A tryptophan on a β-strand lies at the centre of the binding site on the target, the catalytic subunit of molybdopterin synthase from Mucoromycota. All structures and binding effects described here come from structure prediction, and none from experiment.

Target sequence: MIKNIIEISSQELPSLELVADLVQDDSAGAISTFSGTTRDEFEGKKVIELEYEAYIPMAKKVLQELVLETRDKWDLKHIAVYHRTGVVPVGKVSVIIATSSKHRADSLNAVGYLIDELKARCPIWKREVYEDGSVWKGSCTGCKKAEF

Starting minibinder, 72 residues: MTEEERKEAYRDEARRILKAFLELFKAMIKKQGYSDEDIAEAEKGFNEFAKDIVEEYQQLKSAGYAVKYSPV

Predicted structure:
């Protein structure tokens, strides 16, 4: 039976190995995954933590639509999308996407589409906390989009 | 400026940030074709978190941290 797994939760995400097992299928020759993790620095400042927040029912509706769109574009066996809410410490995983398909192109393309569209369309925001709150220097042409 | 006045200034800053995000997210899901009812429900849910976010922002800023909110 085709699986569409969508989870948004404050719980620590399953291991990548477990998620890969969930999308495994004997008829699939490929599994592709993406994991988003919290980095330890941004613009030379040490990141203390990231926190993610979402209105979960709407975020799930958006992800459900994205999964349907993805299946219209590529021939997939199974899809799993996990996003964590709450505090995600440095080095921990905030998002896992996994897809399986007969051959690699479908699953690779699907993972890329899902993460790009999740970031563009899903109403999830993040809070970044930095060790140093000292002097802010004027404009930053590249970082305005990241700060929004 | 008193400590309480500084904390309230941080709360006001957070309220402005959150209002801007709420309008951004409402526009985002409206552009995707979600109903006015879906948007209103999402706004209601957002406002339930707003009080806690305002206090957390004030506490972090008062402790000297830099804090940035952004879409994922």
């Amino acid at each position: 039976m085709i699986k569409n797994i969508i989870e948004i939760s404050s719980q620590e995400l399953p291991s990548l190995e477990l998620v890969a097992d969930l999308v495994q299928d004997d008829s699939a020759g490929a599994i592709s995954t993406f994991s988003g993790t919290t980095r330890d620095e941004f613009e030379g400042k040490k990141v203390i933590e990231l926190e993610y927040e979402a209105y979960i029912p709407m975020a799930k509706k958006v992800l459900q639509e994205l999964v349907l769109e993805t299946r219209d574009k590529w021939d997939l066996k199974h899809i799993a999308v996990y996003h964590r809410t709450g505090v995600v410490p440095v080095g921990k995983v905030s998002v896992i996407i996994a897809t399986s398909s007969k051959h690699r192109a479908d699953s690779l393309n699907a993972v890329g589409y899902l993460i790009d569209e999740l970031k563009a369309r899903c109403p999830i925001w993040k809070r970044e906390v930095y060790e140093d709150g000292s002097v802010w220097k004027g404009s930053c042409t590249g970082c305005k989009k990241a700060e929004f | 400026m008193t400590e309480e006045e500084r904390k309230e200034a941080y709360r006001d800053e957070a309220r402005r940030i959150l209002k801007a995000f709420l309008e951004l997210f409402k526009a985002m899901i409206k552009k995707q074709g979600y109903s006015d009812e879906d948007i209103a429900e999402a706004e209601k849910g957002f406002n339930e978190f707003a009080k806690d976010i305002v206090e957390e922002y004030q506490q972090l800023k008062s402790a000297g941290y830099a804090v940035k909110y952004s879409p994922v």

In the starting complex, two binder helices cover this tryptophan, Trp125, and the nearby target residues Pro123, Met58 and Tyr55. The binder's C-terminal strand and tail form backbone hydrogen bonds along the target from Ile124 to Tyr130. Each variant is made from, and compared with, the best design so far, called the parent sequence.

A42F is predicted to strengthen binding. Ala42, in the binder's second helix, touches target Tyr55 and Met58. Phenylalanine keeps both contacts and reaches Pro123, while binder Met28 gains a contact with target Cys122. The larger ring probably fills hydrophobic space that a methyl group leaves open. The substitution is carried forward.

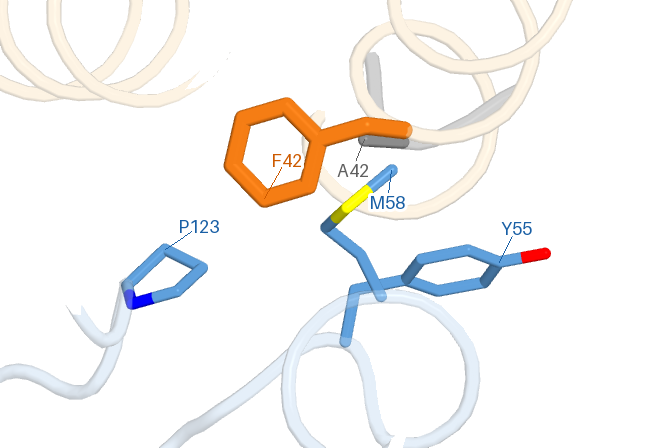
A42F, with the old side chain in gray, the new one in orange, and target Tyr55, Met58 and Pro123 in blue. Throughout, dashed lines are the polar contacts of just the one model drawn; the text goes by what most predictions agree on, which may be fewer bonds.

F46Y+V72I leaves predicted affinity about the same. Tyrosine at binder position 46 lies against target Trp125, as phenylalanine does. At the C-terminus, isoleucine preserves the contacts of valine and adds target Leu118. The pose shifts, bringing binder Glu56 against target Arg127 and parting binder Ile53 from Trp125, so gains and losses may cancel. The parent sequence is kept.

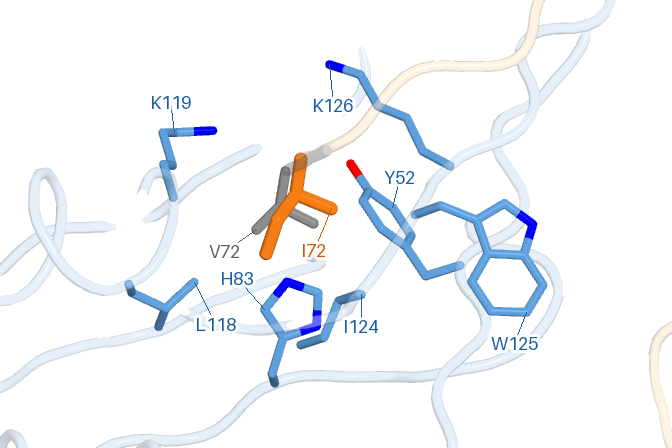
V72I among target Tyr52, Leu118, Lys119, Ile124 and Trp125.

With F25A, the modelled interface deteriorates. Phe25, in the binder's first helix, rests on target Pro123 and Trp125, whereas alanine makes no lasting contact. Binder Met28 also loses target Cys122. New contacts from binder Ile53 and Tyr69 apparently cannot make up for uncovering the hydrophobic centre, and Phe25 stays.

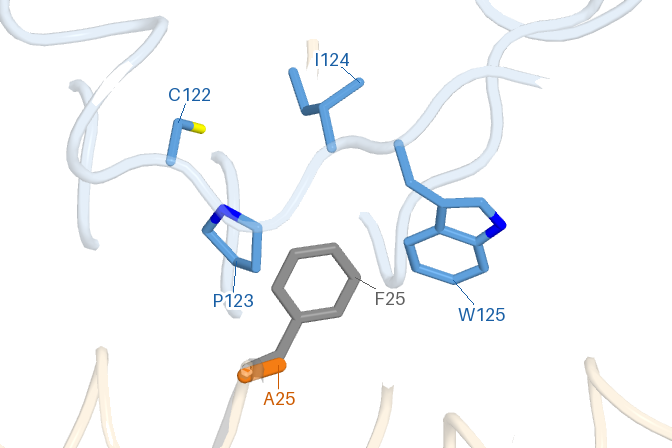
F25A beside target Cys122, Pro123, Ile124 and Trp125.

Predicted affinity increases with F49I. Phe49, in the binder's second helix, contacts target Ala54 and Trp125. Isoleucine retains Trp125 and exchanges Ala54 for Glu53 and Tyr55, and binder Phe21 now reaches Trp125 too. A smaller, branched side chain may let both helices settle more closely around the tryptophan. This variant becomes the parent sequence.

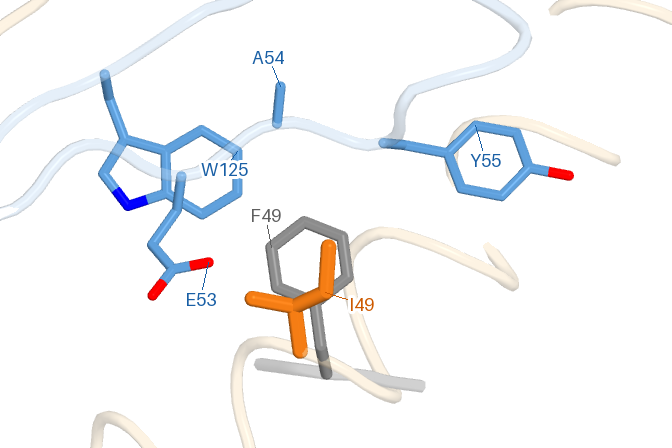
F49I with target Glu53, Ala54, Tyr55 and Trp125.

Y65V makes no appreciable difference to predicted binding. Tyr65, in the loop before the binder's strand, leans on target Ile48 and Val129, while valine only grazes Val129 and Tyr130. Binder Leu60 loses Val129, but Val67 picks it up and Lys68 meets target Tyr130, which may compensate. The substitution is not adopted.

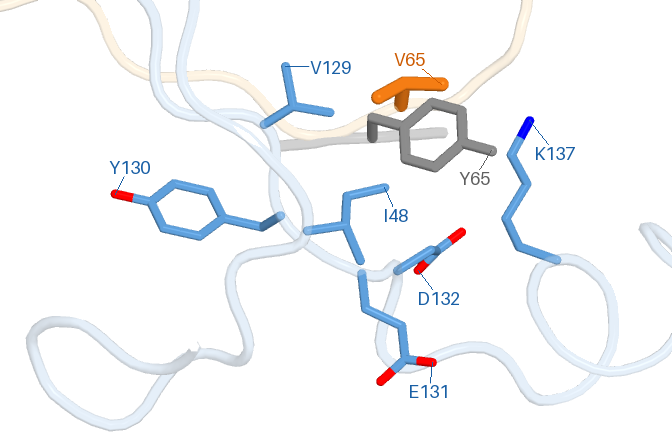
Y65V near target Ile48, Val129 and Tyr130.

S70T is likewise neutral in the model and is set aside. Serine and threonine make the same backbone hydrogen bond from the binder's strand to target Lys126. Because this is a main-chain interaction, an extra methyl group probably matters little.

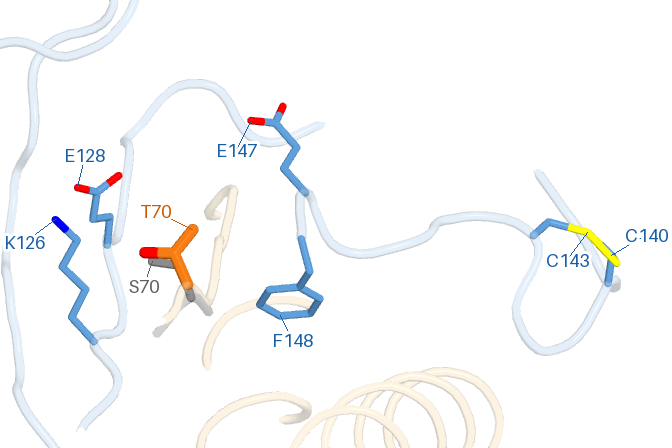
S70T alongside target Lys126 and Glu128.

F21V+Y34Q+E41F+K68W is predicted to weaken binding severely. In the parent sequence, Phe21 touches target Trp125, and Tyr34 lies against target Met58 and Val62 while hydrogen bonding to the Lys61 backbone. Binder Glu41 hydrogen bonds to target Tyr55, and binder Lys68 pairs with the backbone of target Glu128. The variant cannot be placed reliably on the target, so its contacts are unknown. Removing two aromatic side chains from the interface is a plausible cause, but no single substitution can be blamed. All four are discarded.

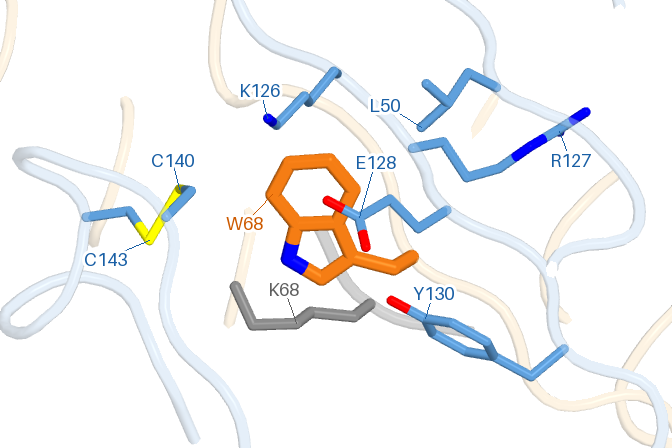
K68W, with the variant laid onto the parent's pose, near target Lys126, Arg127, Glu128 and Tyr130.

The modelled interface improves with D52R+I53Q, both in the second helix. Binder Asp52 has no stable partner on the target, whereas arginine forms salt bridges with target Glu51 and Glu53, despite approaching the positive Arg127. At binder position 53, glutamine replaces a nonpolar contact with Trp125 by hydrogen bonds to that residue and target Glu51. Binder Ser70 gains packing against target Lys126, while Phe21 loses target Trp125 and Ile49 loses target Tyr55. A better polar match to this acidic edge is the likely benefit, although the two contributions cannot be separated. Both substitutions join the parent sequence.

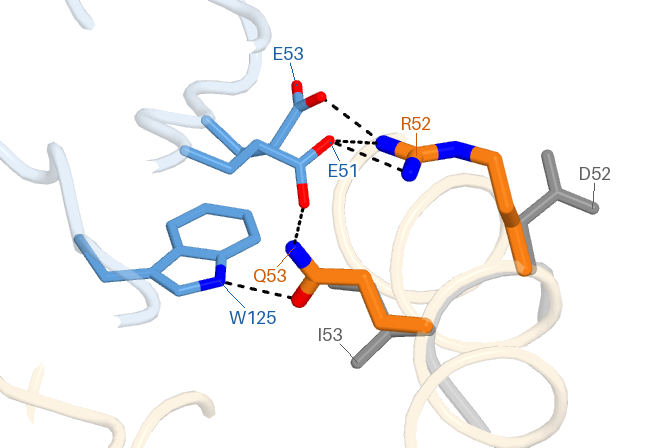
D52R+I53Q facing target Glu51, Glu53 and Trp125.

E41A has little effect on predicted affinity. Alanine, in the binder's second helix, still touches target Tyr55 but cannot make the hydrogen bond that glutamate provides. That bond therefore seems to add little, perhaps because water competes for it. Glu41 is retained.

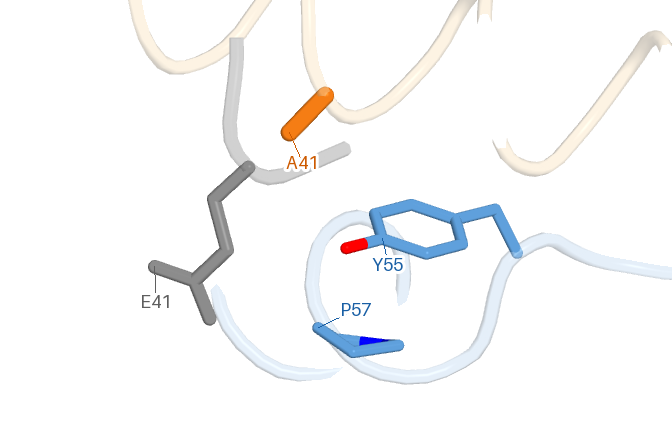
E41A next to target Tyr55 and Pro57.

For I17V+F42G+F46L+Q53Y, predicted affinity decreases sharply. Binder position 17 has no steady contact before or after. Glycine at 42 gives up target Met58 and Pro123 and only brushes Tyr55, and leucine at 46 contacts Tyr55 instead of Trp125. Tyrosine at 53 lies across target Glu51, Glu53, Trp125 and Arg127 without the hydrogen bonds of glutamine. Binder Tyr34 also loses its bond to target Lys61. Given the A42F result and the tendency of glycine to destabilize helices, losing Phe42 probably contributes, but its share is not isolated. The parent sequence stands.

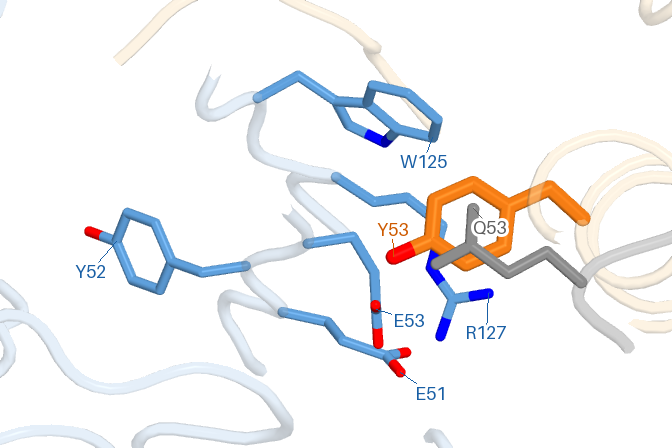
Q53Y with target Glu51, Glu53, Trp125 and Arg127.

K68E neither strengthens nor weakens predicted binding appreciably. This binder strand position keeps its backbone bond to target Glu128 and its contact with Tyr130, but loses target Phe42. The new carboxylate forms a salt bridge with target Lys45 while sitting near the negative Glu128, so attraction and repulsion may offset each other. Lys68 remains.

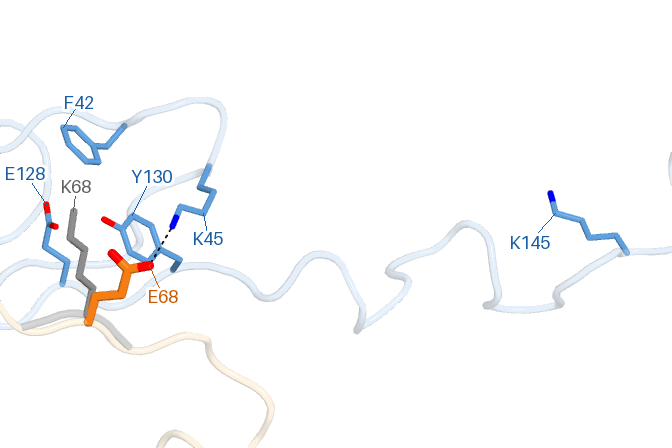
K68E among target Phe42, Lys45, Glu128 and Tyr130.

K68M also leaves computed affinity level and is not carried forward. Methionine preserves the backbone bond to target Glu128 and the Tyr130 contact, trading target Phe42 for Trp136. With positive, negative and neutral side chains faring alike, the backbone appears to be what matters here.

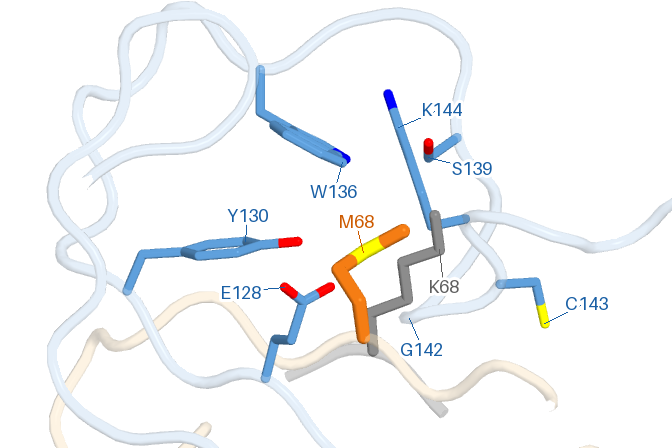
K68M beside target Glu128, Tyr130 and Trp136.

F21L+L60W+Y69F+P71A is predicted to strengthen binding. Leucine at binder position 21 reaches target Trp125, which Phe21 no longer contacts steadily. Near the end of the second helix, Leu60 touches target Arg127 and Val129, whereas tryptophan spans Ile48, Glu49 and Val129. In the binder's strand, position 69 rests on target Arg127 either way, position 71 stays at the margin of the interface, and Ser70 loses its packing against target Lys126. The new contacts at 21 and 60 could explain the gain, but none of the substitutions is tested alone. All four are carried forward.

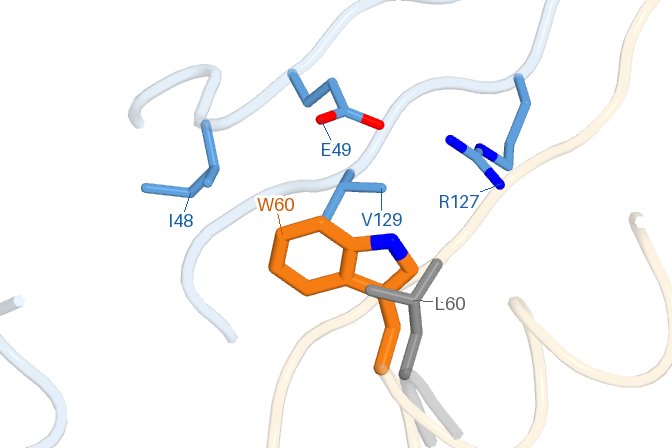
L60W with target Ile48, Glu49, Arg127 and Val129.

With A66L, the modelled interface is about as favorable as before. Ala66, in the binder's strand, bonds to the backbone of target Tyr130 and touches both Tyr130 and Asp132. Leucine keeps these interactions and adds target Lys45 without evident benefit, so alanine stays.

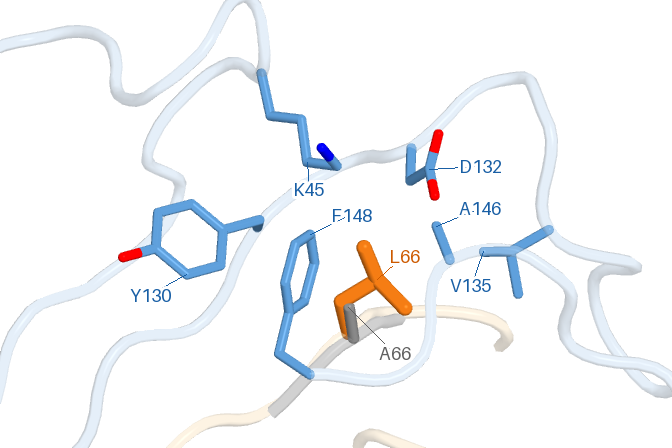
A66L near target Lys45, Tyr130 and Asp132.

Predicted affinity holds steady with W60D+Y65M. Aspartate at binder position 60 gives up target Ile48 and Glu49, keeps Val129 and forms a salt bridge with Arg127. Methionine at 65 also keeps Val129 and loses Ile48. Binder Arg52 no longer sits close to Arg127, so better electrostatics may balance the lost packing. Tryptophan thus appears replaceable at 60, although the parent sequence is kept.

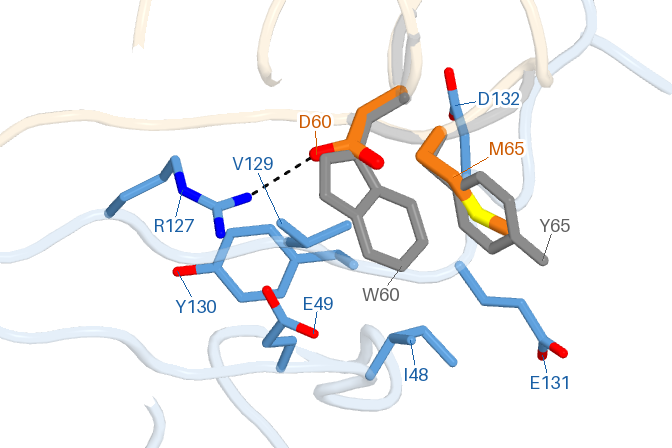
W60D+Y65M with target Ile48, Glu49, Arg127 and Val129.

K68M, now made in the updated parent sequence, again produces no clear change in predicted binding. Lysine here makes only the backbone bond to target Glu128. Methionine keeps it and adds a contact with target Tyr130 that seems to count for little. The substitution is not retained.

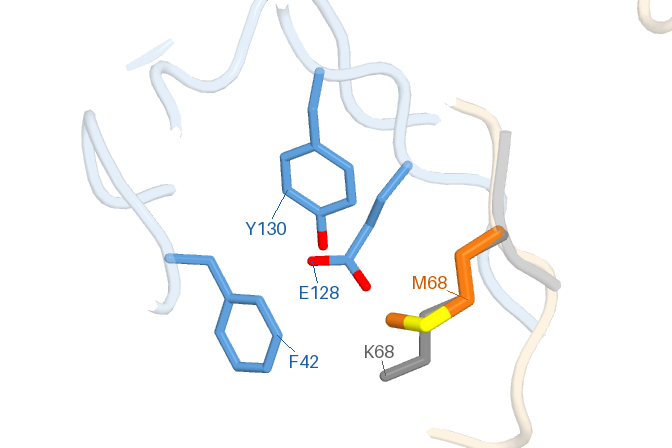
K68M alongside target Phe42, Glu128 and Tyr130.

A66E is predicted to bind about as well as the parent sequence and is not adopted. Glutamate maintains the backbone bond and packing that alanine makes with target Tyr130, loses Asp132 and forms a salt bridge with target Lys45. As with K68E, pairing a charge with Lys45 brings no net gain.

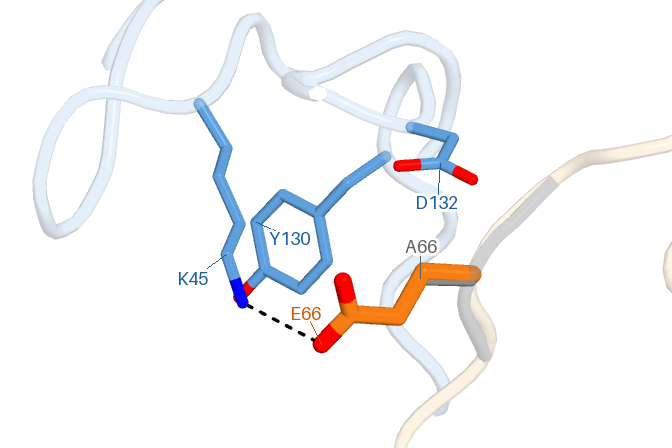
A66E beside target Lys45, Tyr130 and Asp132.

The best design overall carries F21L+A42F+F49I+D52R+I53Q+L60W+Y69F+P71A. It is predicted to bind far more strongly than the starting design, and its interface is modelled with confidence.

Final sequence: MTEEERKEAYRDEARRILKALLELFKAMIKKQGYSDEDIAEFEKGFNEIAKRQVEEYQQWKSAGYAVKFSAV

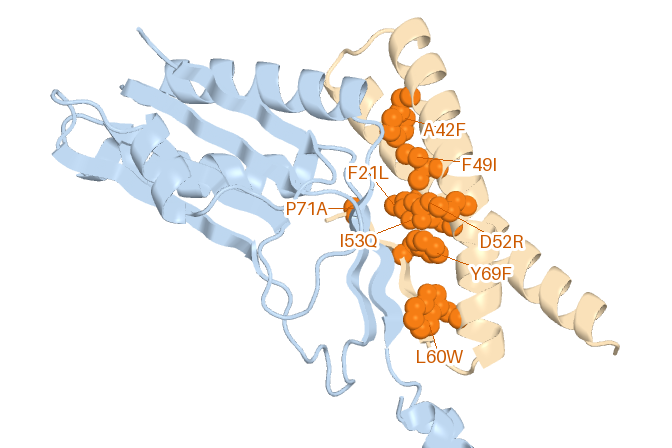
The final complex, with the target in pale blue, the binder in pale orange, and side chains that differ from the start as orange spheres.

The predictions favor a binder that closely covers target Trp125, Pro123, Met58 and Tyr55 with hydrophobic side chains. Single substitutions support phenylalanine over alanine at binder positions 25 and 42, and isoleucine over phenylalanine at 49, so size has to suit the position. Binder Leu21, Met28, Ile29, Tyr34 and an aromatic residue at 46 complete this surface. Beside it, the model prefers binder Arg52 and Gln53, tested as a pair, opposite target Glu51, Glu53 and Trp125.

Along the target's strand, the favored designs keep backbone hydrogen bonds from binder positions 66, 68, 70 and 72, where several side chains serve about equally. Positions 60 and 65 accept either aromatic packing or a combination that includes a salt bridge to target Arg127. The predictions offer no reward for extra bulk at 66 or a charge facing target Lys45. They argue against cutting back the central rings at 25 and 42, and against combinations that strip aromatic packing from 21 and 34, or from 42 and 46.